The target is coenzyme PQQ synthesis protein D (PqqD) from Cyanophyceae.

Target sequence: MSILLKQLTSNQSEIAAQVLDGELIIINLSDGVYYSMDEIGADVWVLLEQGYSLSAISQTLSVAYNIPQNTIEDDLQALGQQLISENLVRVSEQDLSTQSSLPQLETIRDSYRSPILNIYRDMADMLALDPPMPDLKEVPWK

Starting binder sequence: QEEEEEEDLIYKKVYVYDEDGEEIEAYIKRRKGRRFLLYDEEGEEFEEYSDENGTRIFPFYSPRKKRWYAIVVDKDGKVLN

All structures and effects on binding described here are a model's computed estimates, presumably reasonable but not measured.

## Step 1: Y39F/E42K

If Y39F/E42K is made, the binder is predicted to bind about equally well. Binder Y39, on strand 3, rests against target W141, while loop residue E42 only grazes target P140 and W141. Neither replacement keeps a steady contact, which suggests that these interactions contribute little. The starting design remains the running best.

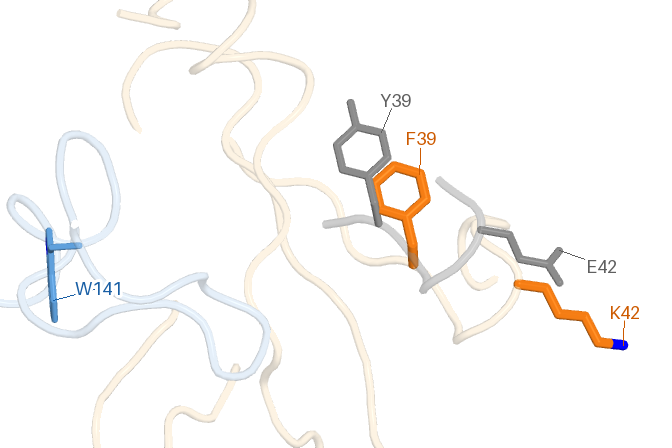
Y39F/E42K near target W141, with old side chains in gray, new ones in orange and target residues in blue. Only one of the repeated predictions is pictured each time, with dashes for its possible hydrogen bonds; the text follows the consensus of the predictions, so the two can differ.

## Step 2: E41F/F58V

Introducing E41F/F58V is expected to lower binding, and the model cannot place the variant with confidence. Binder E41 is a loop residue at the fringe, whereas F58, on strand 4, lies against target I27 and L29. Valine may be too short to cover that hydrophobic patch, though the edits are not tested separately. Neither is kept.

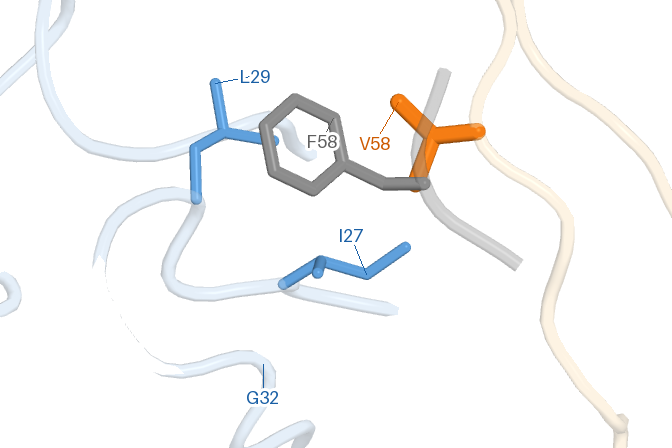
F58V with target I27, L29 and G32.

## Step 3: E42R/I71V

Where E42R/I71V is made, predicted affinity is preserved. Binder I71, on strand 5, touches target I25 and I27; valine, a carbon shorter, reaches only I27. Binder R42 just brushes target W141. The small loss of packing seems tolerable, and the running best stands.

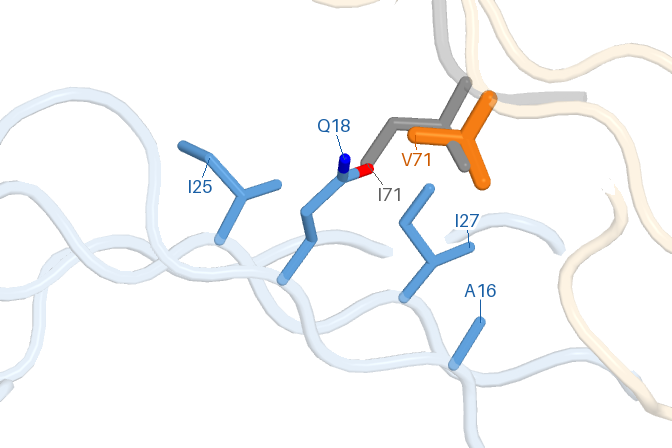
I71V with target A16, Q18, I25 and I27.

## Step 4: Y27F/G43L

Modelling Y27F/G43L suggests essentially unchanged binding. On binder strand 2, F27 loses the tyrosine's contact with target M133, and L43 gives up the glycine's faint touch on target W141. The pose shifts, and binder R64 trades its salt bridge with target E39 for one with D38. The interface apparently absorbs these changes, but the edits are not adopted.

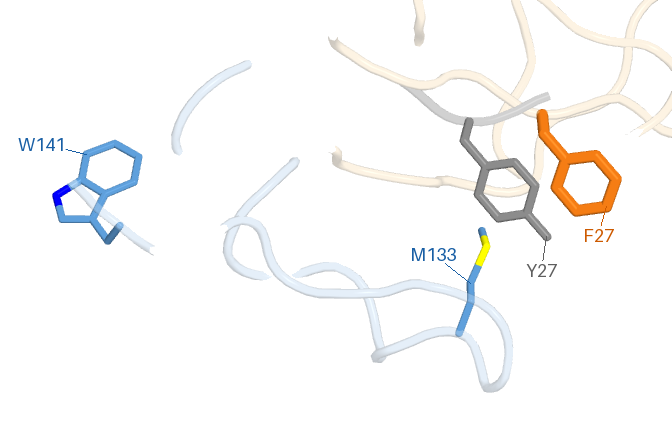
Y27F with target M133 and W141.

## Step 5: F58R/R64N

If F58R/R64N is made, the binder is expected to bind worse, and its placement becomes uncertain. Arginine brings a charge to the position facing hydrophobic target I27 and L29, a plausible cost. In the binder loop, asparagine cannot reproduce the salt bridge from R64 to target E39. Either edit could be responsible, and both are dropped.

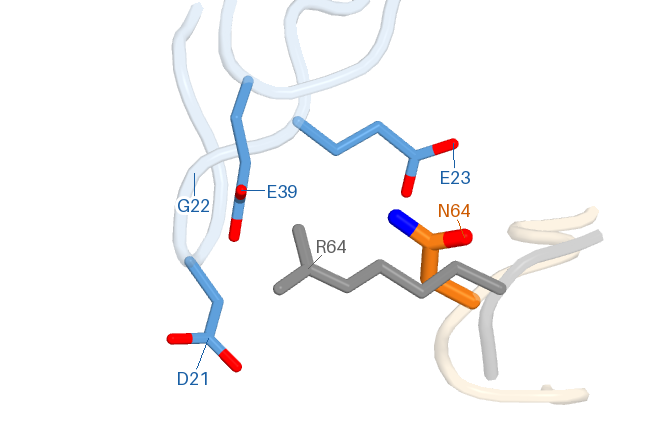
R64N with target D21, G22, E23 and E39.

## Step 6: F60E/S62A

Introducing F60E/S62A is predicted to lower binding sharply, leaving no reliable model of the complex. On strand 4, binder F60 nestles against target L20, I25 and Y34, and S62 hydrogen-bonds to target E23. Burying a carboxylate among nonpolar side chains is probably costly, and alanine also lacks the hydrogen-bonding hydroxyl. The pair is discarded.

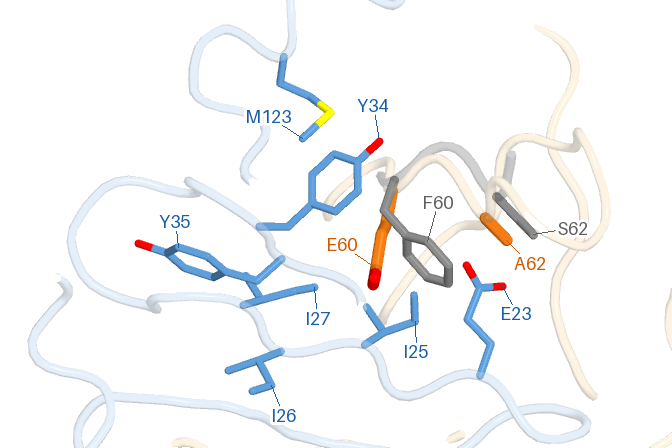
F60E/S62A laid onto the earlier design's pose, with target E23, I25, I27, Y34 and M123.

## Step 7: E41Q/E42A

Where E41Q/E42A is made, computed affinity holds about steady. Both binder glutamates only skim target P140 and W141; Q41 still skims P140, while A42 has no lasting contact. These loop charges appear dispensable, and the running best is unchanged.

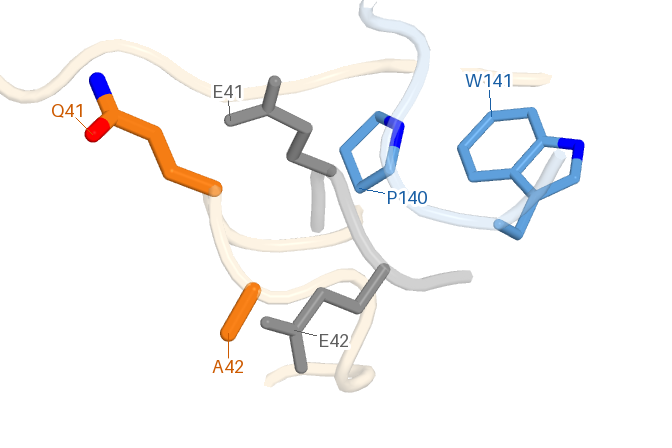
E41Q/E42A with target P140 and W141.

## Step 8: E41W/K65F

Modelling E41W/K65F suggests much the same binding. Binder W41, despite its size, stays at the margin of target P140 and W141. In another binder loop, F65 still leans on target D21 but lacks the lysine's salt bridge. The pose shifts and binder R64 gains packing against target E23, perhaps compensating. Neither edit is carried forward.

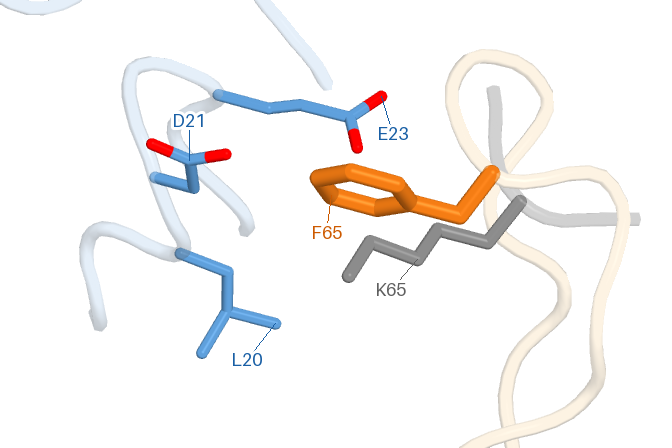
K65F with target L20, D21 and E23.

## Step 9: F58Y/R64W

If F58Y/R64W is made, the binder is predicted to bind worse. Binder Y58 keeps the packing on target I27 and L29 and adds a hydrogen bond to the L29 backbone. Binder W64 lies against target E23 and D38, losing the arginine's bonds to target E39 and the D21 backbone. Binder E23 also comes near the like-charged target D21. A bulky ring among acids seems the likelier problem, but both edits are dropped.

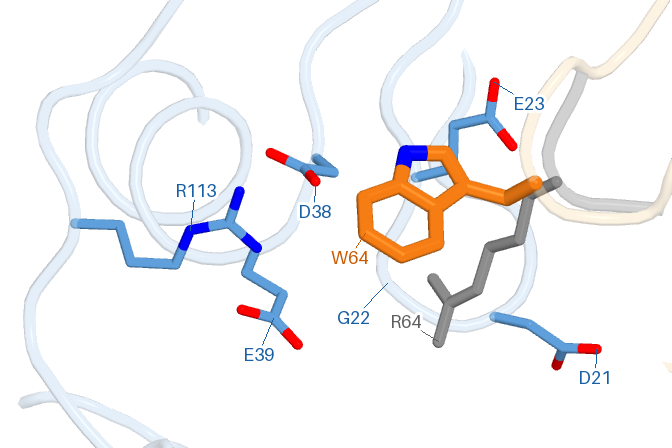
R64W with target D21, E23, D38, E39 and R113.

## Step 10: P59R/F60A

Introducing P59R/F60A is expected to lower binding, with no dependable pose for the variant. Binder P59 sits against M123 in a target helix, where a long, charged arginine may fit poorly. Alanine at binder position 60 removes the ring that covers target L20, I25 and Y34. Both edits strip hydrophobic packing from strand 4, and neither is kept.

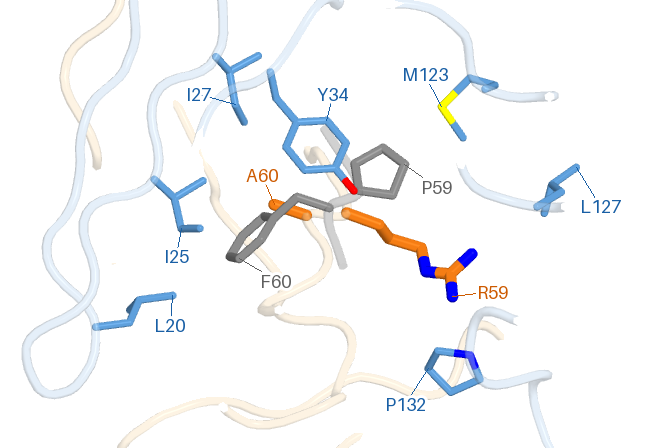
P59R/F60A with target L20, I25, I27, Y34 and M123.

## Step 11: Y17K/F58Y

Where Y17K/F58Y is made, predicted affinity climbs. Binder Y58 now reaches target Y34 as well as I27 and L29. On strand 1, binder K17 keeps the tyrosine's contact with target L20, presumably through its hydrocarbon stem. Binder Y69 and I71 gain packing on target L20 and Q18 respectively, although binder R56 loses a hydrogen bond to the target L29 backbone.

Broader packing may explain the gain, but neither edit can take sole credit, since F58Y also appears in the weaker step 9 variant. This design becomes the running best.

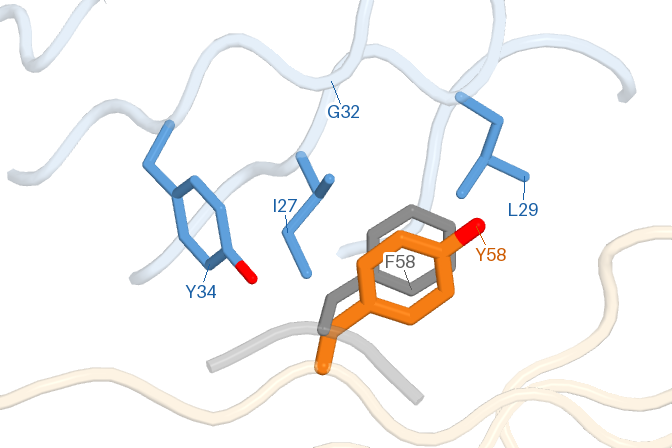
F58Y with target I27, L29, G32 and Y34.

## Step 12: E41L/P59S

Modelling E41L/P59S suggests far poorer binding. In the running best, the backbone of binder P59 hydrogen-bonds to target Y34; S59 loses that bond and merely grazes target L127. Binder L41 makes no steady contact. The pose shifts, separating binder W68 from target M123, and binder Y27 and Y39 from target W141. Proline's rigidity may hold strand 4 in shape, and the earlier tolerance at position 41 points toward P59S as the cause. Both edits are discarded.

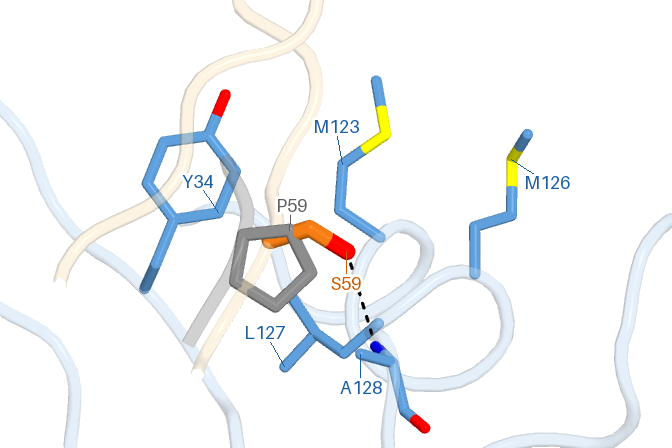
P59S with target Y34, M123, M126 and L127.

## Step 13: E42Y/R64F

If E42Y/R64F is made, the binder is expected to bind worse. Binder Y42 brushes target W141 as the glutamate does. Binder F64 only skims target E23 and D38, giving up the arginine's packing there, its salt bridge to target E39 and its hydrogen bonds to the target D21 and G22 backbone. As in step 9, an aromatic ring seems ill suited to this acidic spot. The step 11 design stays.

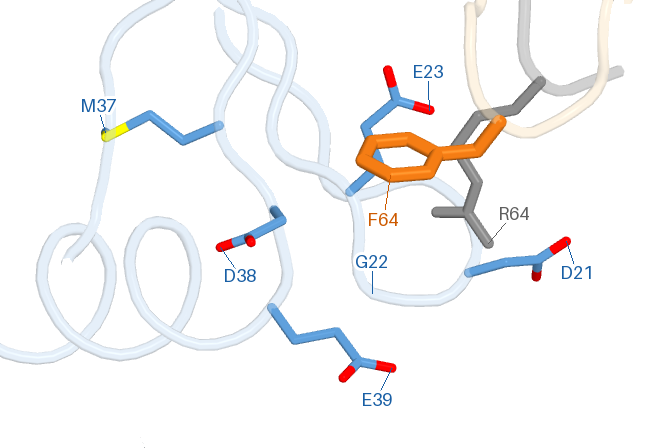
R64F with target D21, G22, E23, D38 and E39.

## Step 14: Y58V/N81H

Introducing Y58V/N81H is predicted to lower binding greatly, and the model finds no convincing placement. Valine removes the binder ring spanning target I27, L29 and Y34, echoing step 2. Binder N81, the last residue, hydrogen-bonds to target Q18 through its backbone, which histidine could in principle also do. Suspicion therefore falls mainly on Y58V, and neither edit is kept.

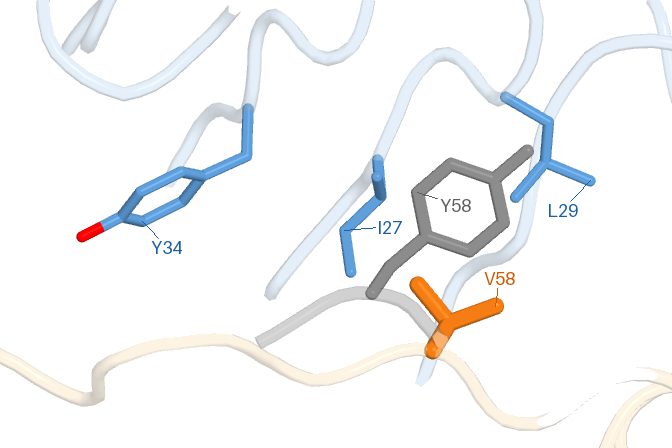
Y58V with target I27, L29 and Y34.

## Step 15: V14A/Y69W

Where V14A/Y69W is made, computed affinity rises. Binder position 14, on strand 1, has no steady target contact before or after. On strand 5, W69 keeps the tyrosine's packing on target L20 and extends to D21, adding a hydrogen bond. Binder R67 replaces K65 as the salt-bridge partner of target D21, and binder S62 switches its hydrogen bond from target E23 to D21. The larger indole, with its NH donor, plausibly drives the gain, though V14A could act indirectly. Both edits enter the running best.

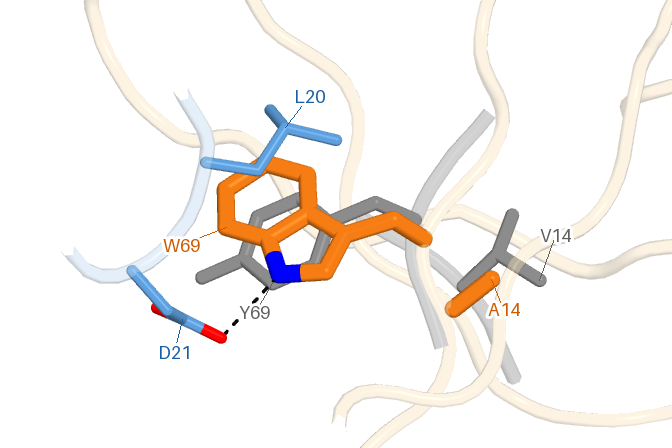
V14A/Y69W with target L20 and D21.

## Step 16: F36W/R64L

Modelling F36W/R64L suggests better binding. On strand 3, binder F36 grazes target M123 and L127, while W36 has no steady contact. Binder L64 lightly touches target E23 and D38, shedding both the salt bridge to target E39 and an unfavorable approach to target R113.

Binder F60 gains packing on target S36 and Y120, and binder S62 returns to target E23, while binder R67 and W69 lose their polar bonds to target D21. Relieved repulsion and better seating of F60 may help, but the contacts do not fully explain the gain. Both edits are kept.

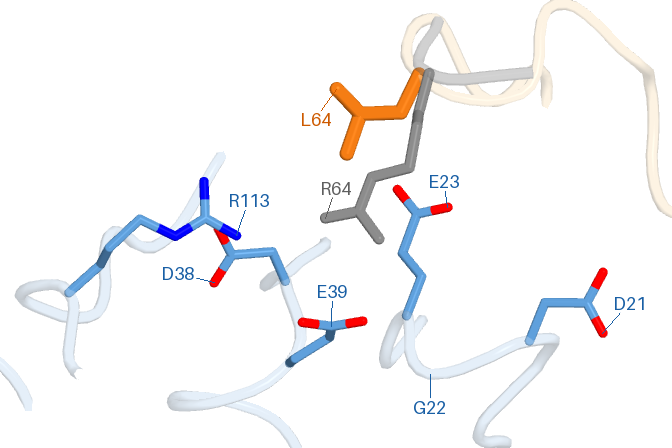
R64L with target D21, E23, D38, E39 and R113.

## The final design

The best design overall carries V14A/Y17K/F36W/F58Y/R64L/Y69W. Its modelled interface is confident, and it is predicted to bind far better than the starting design.

Final binder sequence: QEEEEEEDLIYKKAYVKDEDGEEIEAYIKRRKGRRWLLYDEEGEEFEEYSDENGTRIYPFYSPLKKRWWAIVVDKDGKVLN

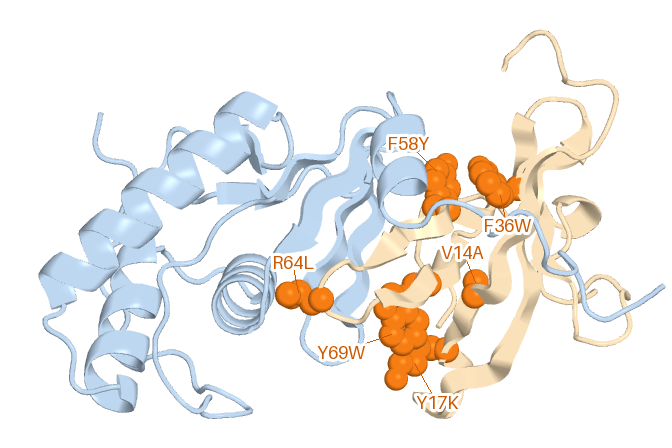
The final complex, with the target in pale blue, the binder in pale orange and side chains that differ from the start as orange spheres.

## What this target wants

The predictions favor a hydrophobic core on binder strand 4: an aromatic residue at 58 against target I27, L29 and Y34, proline at 59 beside target M123, and phenylalanine at 60 over target I25 and Y34. Binder S62 adds a hydrogen bond to target E23.

On strand 5, they favor tryptophan at 69 against target L20 and D21, and accept isoleucine or valine at 71. Binder W68 covers target M123, M126 and L127 and joins binder K12 in bonding to target D130, though neither position is ever edited.

The variants to avoid, each tested alongside another edit, have valine or arginine at binder position 58, serine or arginine at 59, glutamate or alanine at 60, or an aromatic ring or asparagine at 64. Leucine works at 64 alongside F36W, so the salt bridge there appears optional. Edits at binder positions 39 and 41 to 43, near target W141, bring no predicted gain.